# Mutating a nanobody against an Mrr domain protein

The target is a restriction endonuclease type IV Mrr domain-containing protein from Nostocales.

Target sequence, possibly a single domain: MMLVGQLRQYGFQAKTEVKFNGGYADIYTNWQGNTIIEIKKYLTRKTIYEAFGQLNLYSRGGDYKLVIAGFNPSDPNEQESSLRIASIVEQDGRVQVLFIDANSSY

Starting nanobody, numbered sequentially rather than by an antibody scheme: QVQLAETGGGLVQPGGARTLSCAASESVFSMSYMGWYRQAPGKPRELVAEITQSGVTKYGDSLKGRFTISRDNAANTVNLQMNNLAPEDTALYYCNAFRVTVSRMGEYWGQGTQVTVSS

The two are predicted to dock like this:
């Protein structure tokens, strides 16, 4: 998993497929504190909804930073929809939506 | 090649206003989480404001209502409007960008711009 490798290269601890309430979180890491990350291939309206629901279940009873990560979709209409939903879920102060750039080496 | 460049610092009277601007290269600006931090001499660097790609903002504890961060995607800039400045706002202000690509996780800092509120 690409993001796990990058976190470890930056000196963070990261574990994959960690059991929490209601399922398995994709990543648990000390990046930004106690952080649970859910990864989708592309961040669309649907996948952001799904990841937000998963993270809320996983985080019950704990104090976690919640990260929804995935590639930016190539379709401009999906990009606009995903940014709109991202802005809504990020109003929850625990939540960050992390768009990963598939087309840049920087 | 400069990746982040801050402008807009200088000397300001108490109660005054100032806008800082951070110009980013296209490669750093794209899909980045951006923000402003400040550091006064002998103190740790602290968060002033941050803005997500989606436009959600977060501010340092005592800065609500006085400072406003905004993002101009057409100009590849992030701006910090500072109002009602006080001597305790004197600091070196840094622009910061964070982004993730398929090849790397990247954190970028500008060289900083000094804001001095007259003593």
């Amino acid at each position: 998993m690409m993001l796990v490798g990058q976190l470890r290269q930056y000196g963070f601890q990261a574990k994959t497929e960690v059991k929490f309430n209601g399922g398995y979180a994709d990543i648990y890491t000390n990046w930004q504190g106690n952080t649970i990350i859910e990864i989708k291939k592309y961040l669309t309206r649907k996948t952001i909804y799904e990841a937000f629901g998963q993270l809320n279940l996983y985080s019950r009873g704990g104090d976690y930073k919640l990260v929804i990560a995935g590639f930016n979709p190539s379709d401009p209409n999906e990009q606009e929809s995903s940014l709109r939903i991202a802005s809504i879920v990020e109003q929850d102060g625990r939540v960050q939506v992390l768009f990963i750039d598939a087309n840049s080496s920087y | 090649q400069v990746q982040l460049a801050e402008t807009g610092g200088g000397l300001v009277q108490p109660g005054g206003a100032r806008t800082l601007s951070c110009a980013a290269s296209e490669s750093v600006f794209s899909m980045s989480y951006m923000g402003w931090y400040r550091q006064a001499p002998g103190k740790p660097r602290e968060l002033v404001a941050e803005i997500t790609q989606s436009g959600v903002t977060k501010y340092g504890d005592s800065l609500k209502g006085r400072f406003t961060i905004s993002r101009d995607n057409a100009a590849n800039t992030v701006n910090l409007q500072m109002n009602n400045l006080a001597p305790e706002d004197t600091a070196l202000y840094y622009c910061n960008a964070f982004r993730v690509t398929v090849s790397r996780m990247g954190e970028y800092w500008g060289q900083g711009t000094q804001v001095t509120v007259s003593s």

All structures and binding outcomes here are computed predictions, not measurements.

## S27G, S54D and R99K

This mutant is predicted to be a far worse binder than the starting design, our first template. It has no reliable pose, so only the old contacts offer clues. Binder Ser54 hydrogen-bonds to target Glu90, which would probably repel an aspartate. The other mutations may disturb binder Ser27 against target Tyr106, and binder Arg99's salt bridge to target Asp101.

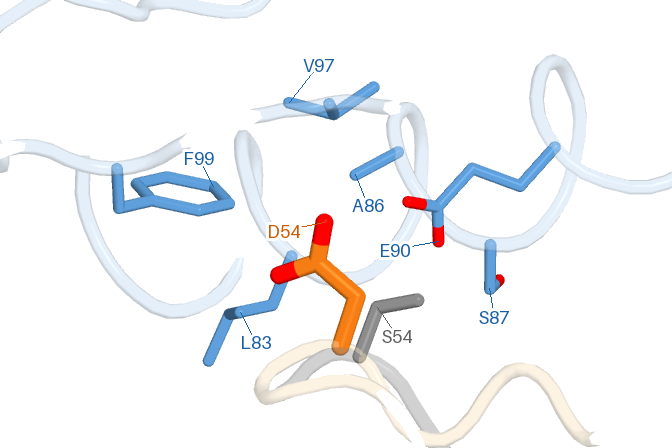
S54D near target Leu83, Ala86, Ser87 and Glu90, with the mutant laid onto the template's pose (old side chain gray, new orange, target residues blue). Each close-up shows one of several predicted models, with close polar atoms joined by dashes; the text follows the consensus of the predictions, so the two can differ.

## T52R, T101S and R104G

If these mutations are made, binding is likely to be better. In CDR2, Arg52 replaces threonine's hydrogen bond to target Glu90 with a salt bridge, and also reaches target Gln96 and the Val95 backbone. In CDR3, Ser101 keeps its backbone bond to target Gln6 but loses target Ser104, while Gly104 gives up packing on target Tyr106. The new charge pair plausibly outweighs these losses. This mutant becomes the template.

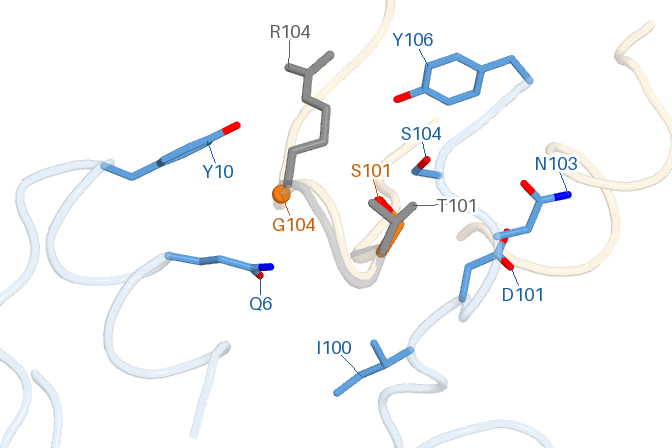
T101S and R104G near target Gln6, Asp101, Ser104 and Tyr106.

## S32F and S54T

The model estimates that this pair boosts binding. In CDR1, Ser32 has no steady partner, whereas Phe32 packs against target Trp31, Gln96 and Leu98. Thr54 keeps the hydrogen bond to target Glu90 and extends its packing to Leu83 on the same helix. Both add nonpolar surface beside hydrophobic target residues, a likely source of the gain. Both enter the template.

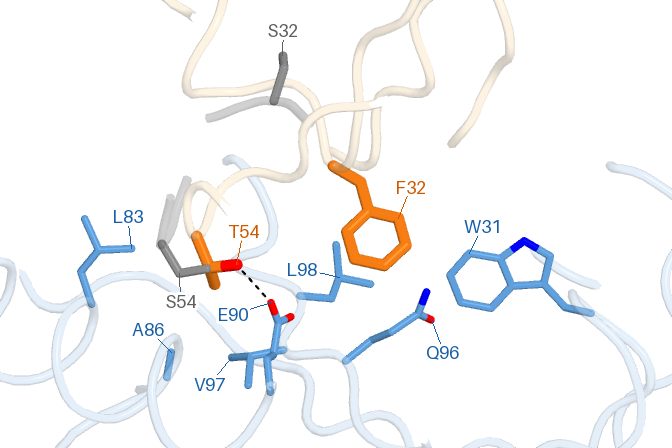
S32F and S54T near target Trp31, Leu83, Glu90, Gln96 and Leu98.

## E26Y, R52K and Q53R

Predicted affinity following these mutations decreases sharply relative to the template. Binder Tyr26 gains packing on target Tyr106, but Lys52 loses the salt bridge to target Glu90. Binder Arg53 trades glutamine's hydrogen bond to the target's Phe99 backbone for one to Asn72. The new contacts seem poor substitutes for the old.

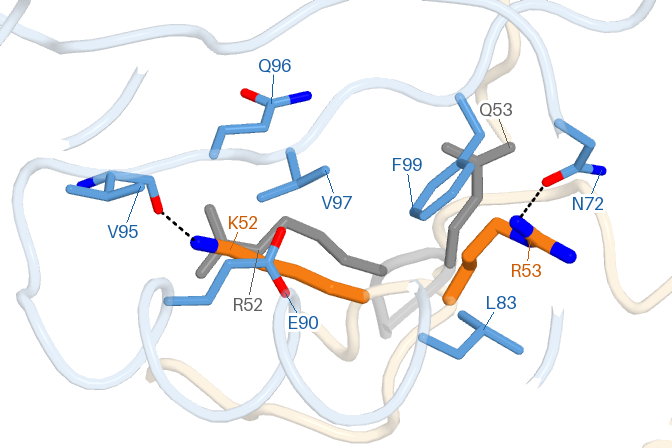
R52K and Q53R near target Asn72, Glu90, Val95 and Phe99.

## S103K, G106L and E107S

The modeled complex suggests that these mutations greatly loosen binding. Binder Lys103 retains the hydrogen bond to the target's Ser104 backbone, while Leu106 and Ser107 lose only faint contact with target Tyr10. Such small changes do not explain the drop, although CDR3 may need glycine's flexibility at 106.

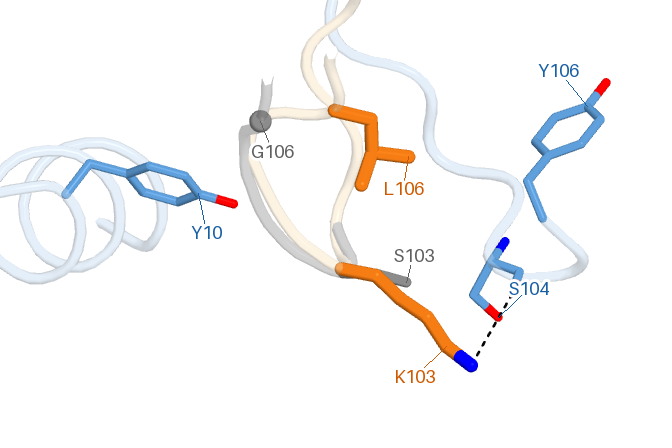
S103K and G106L near target Tyr10, Ser104 and Tyr106.

## S101I, M105Y and G106M

This mutant is expected to bind far worse than the template, and cannot be placed with confidence. In the template, binder Ser101 lies against target Asp101, and binder Met105 rests on the target helix at Gln6, Leu7 and Tyr10. Branched isoleucine and a rigid tyrosine ring may fit these sites badly, and the binder's Gly106 is lost again.

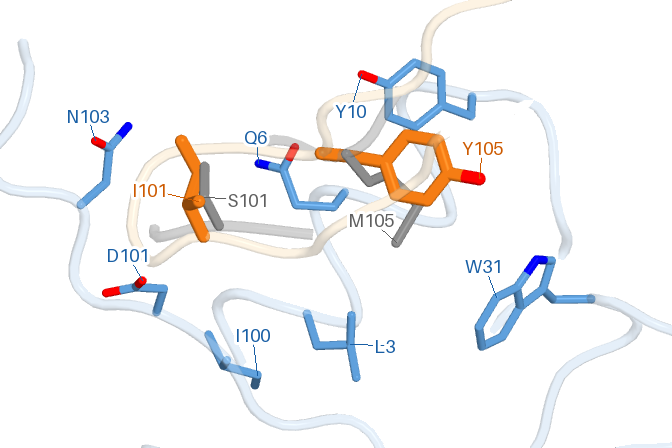
S101I and M105Y near target Gln6, Tyr10 and Asp101.

## R52N and V102W

With this pair, binding is likely to be much poorer, and no dependable pose emerges. Asparagine at binder position 52 cannot form a salt bridge with target Glu90. Binder Val102 nestles among target Met2, Phe71, Ala102 and Ser104, where tryptophan may be too large to preserve the backbone hydrogen bond to target Asp101.

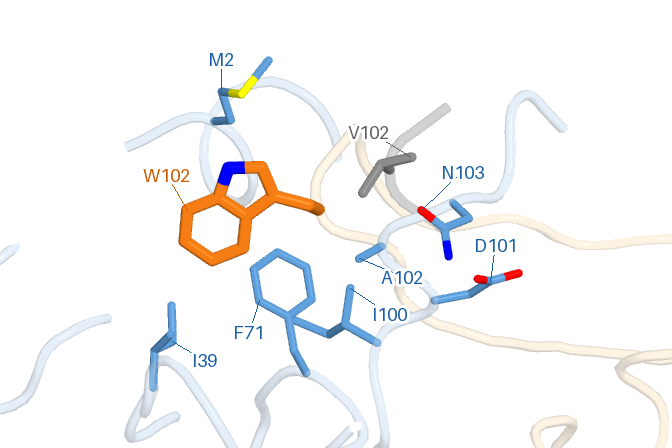
V102W near target Met2, Phe71, Asp101 and Ala102.

## Q53W, S101H and V102R

The model estimates that these mutations severely diminish binding, leaving the pose uncertain. Tryptophan displaces the binder glutamine that bonds to the target's Phe99 backbone. Histidine and arginine enlarge the CDR3 stretch running beside target Asp101, and arginine brings charge to a largely nonpolar site. Any of these could be responsible.

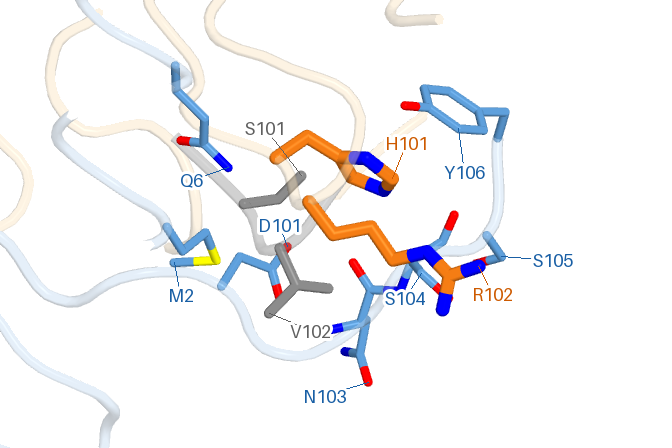
S101H and V102R near target Met2, Gln6 and Asp101, with the mutant laid onto the template's pose.

## E26K and V100L

Computed affinity decreases with this pair. Binder position 26 only grazes the target's C-terminal tail, before and after. Binder Leu100 keeps valine's packing on target Leu98 and Ile100 and its backbone bond to Asp101, and adds target Leu3. No lost contact accounts for the result, though β-branched valine may better suit this strand-like pairing.

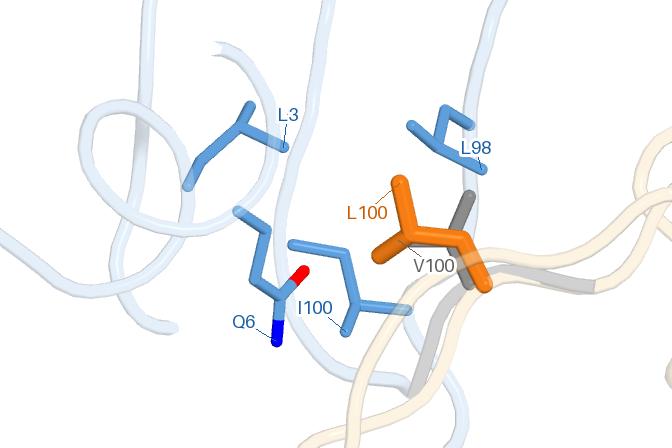
V100L near target Leu3, Gln6, Leu98 and Ile100.

## F29S, T54S and V56R

The modeled complex suggests that these mutations leave binding about unchanged. Binder position 29 has no steady contact either way. Binder Ser54 keeps its hydrogen bond but sheds packing on target Leu83 and Glu90, while Arg56 adds a bond to the target's Glu90 backbone and packs on Gln91. Loss and gain may cancel, and the template stays.

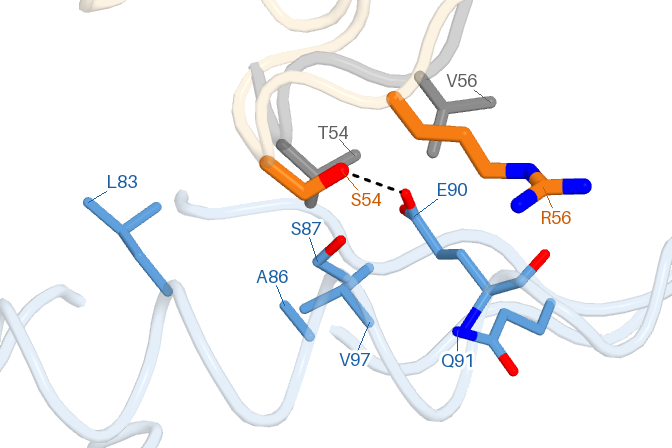
T54S and V56R near target Leu83, Glu90 and Gln91.

## S30G and G106P

This mutant is predicted to be a far worse binder than the template, with no trustworthy pose. Binder Ser30 and Gly106 only brush target Asp101 and Tyr10, respectively, so loop shape is a likelier cause than lost contacts. Glycine may loosen CDR1, while proline restricts the CDR3 backbone.

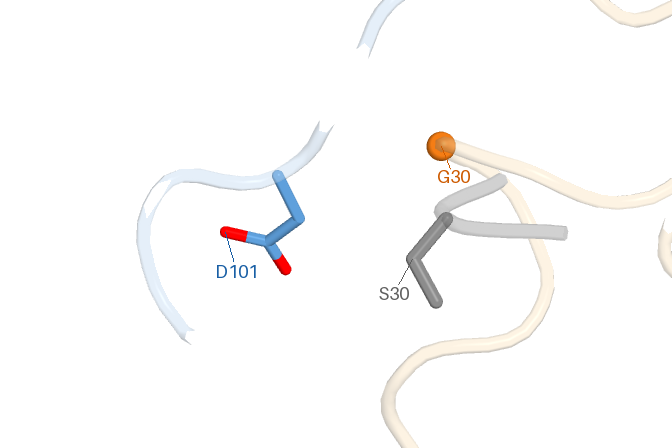
S30G near target Asp101.

## R52K and S103F

If this pair is introduced, binding is likely to be poorer. Binder Lys52 keeps the salt bridge to target Glu90 this time, and Phe103 trades a hydrogen bond for packing along the target's tail, Asn103 to Tyr106. However, the pose shifts, parting binder Gln53 from target Phe99 and bringing binder Glu50 near the like-charged target Glu90. These side effects may outweigh the added packing.

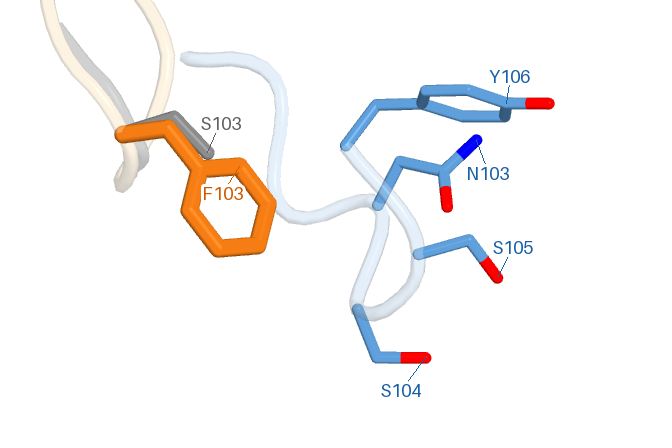
S103F near target Asn103, Ser104, Ser105 and Tyr106.

## F29S, V56R and R99H

The model estimates that these mutations boost binding. Binder Ser29 remains without a steady partner, and Arg56 again bonds to the target's Glu90 backbone. Binder His99 replaces arginine's salt bridge to target Asp101 with a hydrogen bond and packing, and binder Ser30 now bonds to that aspartate too. F29S and V56R were neutral alongside T54S, so the gain could reflect adding His99, keeping Thr54, or both. This mutant becomes the template.

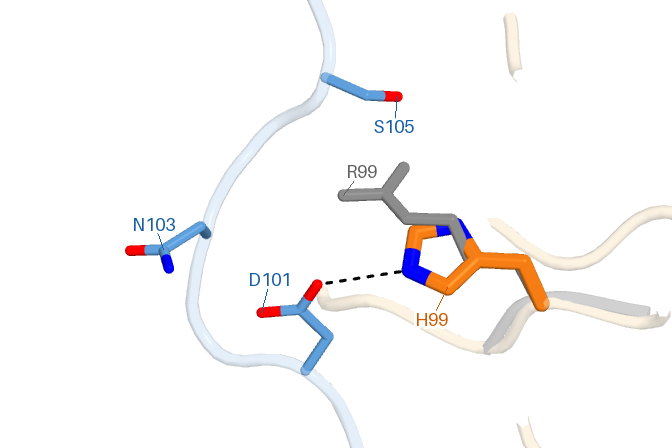
R99H near target Asp101, Asn103 and Ser105.

## F98Y and V100M

Predicted affinity falls steeply following these mutations. Binder Phe98 packs on target Tyr10 and Trp31, but Tyr98 holds neither, perhaps because its hydroxyl is poorly accommodated. Binder Met100 keeps the backbone bond but exchanges target Ile100 for Trp31. Both changes disturb the same hydrophobic patch.

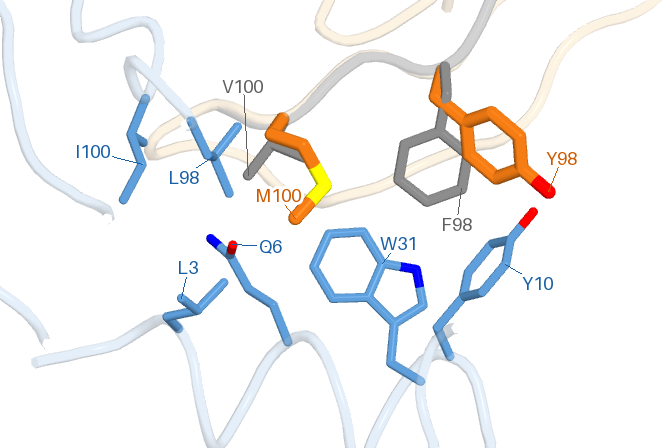
F98Y and V100M near target Tyr10, Trp31, Leu98 and Ile100.

## R52T and G104R

The modeled complex suggests that restoring these two starting residues loosens binding. Binder Thr52 hardly reaches target Glu90 or Gln96, while position 104 only skims target Gln6 with either residue. Binder Arg56 takes over the salt bridge to target Glu90 but loses its bond to that residue's backbone. Losing Arg52 is thus the more evident cost.

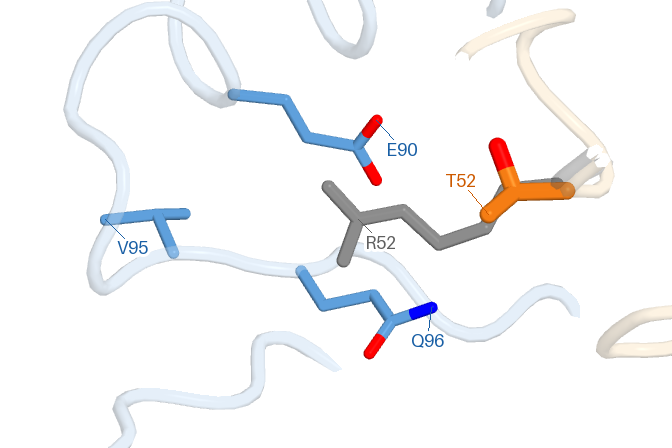
R52T near target Glu90, Val95 and Gln96.

## R52H and V100A

This mutant is expected to bind much more weakly than the template. Binder His52 loses the salt bridge to target Glu90. Binder Ala100 keeps its backbone bond but appears too small to pack on target Leu98 and Ile100. Hydrogen bonds from binder Ser30 and Gln53 also disappear, suggesting that the disruption spreads.

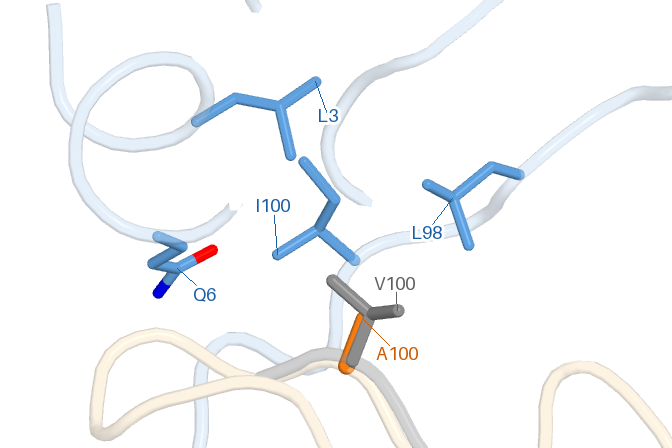
V100A near target Leu3, Gln6, Leu98 and Ile100.

## F32I, H99K and V100Y

With these mutations, binding is likely to be far poorer. Binder Ile32 keeps only target Leu98 among phenylalanine's partners. Binder Lys99 forms a salt bridge with target Asp101, but binder Ser30 loses its bond there. Binder Tyr100 leaves target Leu98 for Leu3 and Gln6. The new polar contacts apparently cannot replace the lost packing.

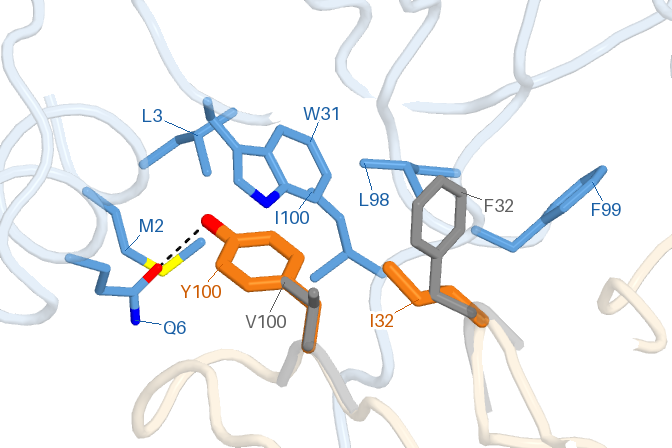
F32I and V100Y near target Leu3, Gln6, Trp31 and Leu98.

## R52Y, Q53L and V100F

The model estimates that these mutations greatly diminish binding. Binder Tyr52 loses the salt bridge to target Glu90, and Leu53 still packs on target Phe99 but has no polar group to bond to its backbone. Binder Phe100 gains target Leu3 and Trp31 but loses Ile100. Extra hydrophobic bulk seems not to repay these losses.

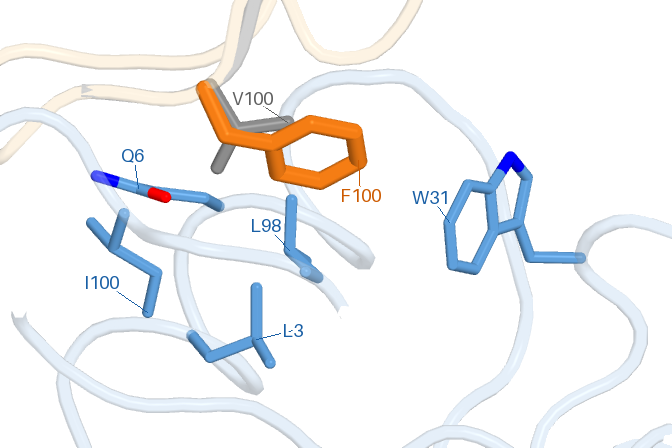
V100F near target Leu3, Trp31, Leu98 and Ile100.

## The final design

The best design carries F29S, S32F, T52R, S54T, V56R, R99H, T101S and R104G. It has a confidently modeled interface and is predicted to bind far better than the starting nanobody.

Final sequence: QVQLAETGGGLVQPGGARTLSCAASESVSSMFYMGWYRQAPGKPRELVAEIRQTGRTKYGDSLKGRFTISRDNAANTVNLQMNNLAPEDTALYYCNAFHVSVSGMGEYWGQGTQVTVSS

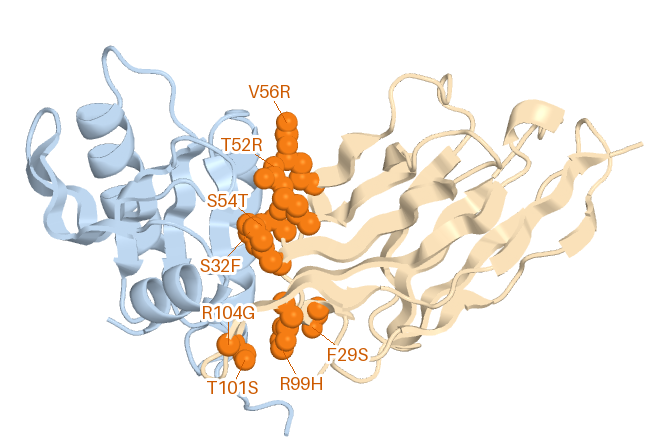
The whole final complex, with the target pale blue, the binder pale orange and side chains that differ from the start as orange spheres.

## What the predictions favor

Because mutations were made in groups, preferences at single positions are inferences. Around target Glu90, the predictions favor arginine at binder position 52 for a salt bridge, a small hydroxyl residue at 54, preferably threonine, and arginine at 56. Binder Gln53 supplies a hydrogen bond to the target's Phe99 backbone.

The target's hydrophobic surface favors a close fit: binder Phe32 and Phe98 against target Trp31, and binder Met105 against target Leu7 and Tyr10. In CDR3, compact Val100, Ser101 and Val102 run alongside target Asp101, with both valines bonding to its backbone. Binder His99 and Ser30 offer that aspartate further hydrogen bonds.

The predictions argue against acidic residues near target Glu90, bulky residues at binder positions 101 and 102, and replacing the binder's Arg52, Gln53, Val100 or Gly106. Every mutant that replaces one of those four has weaker predicted binding, even when it gains new contacts.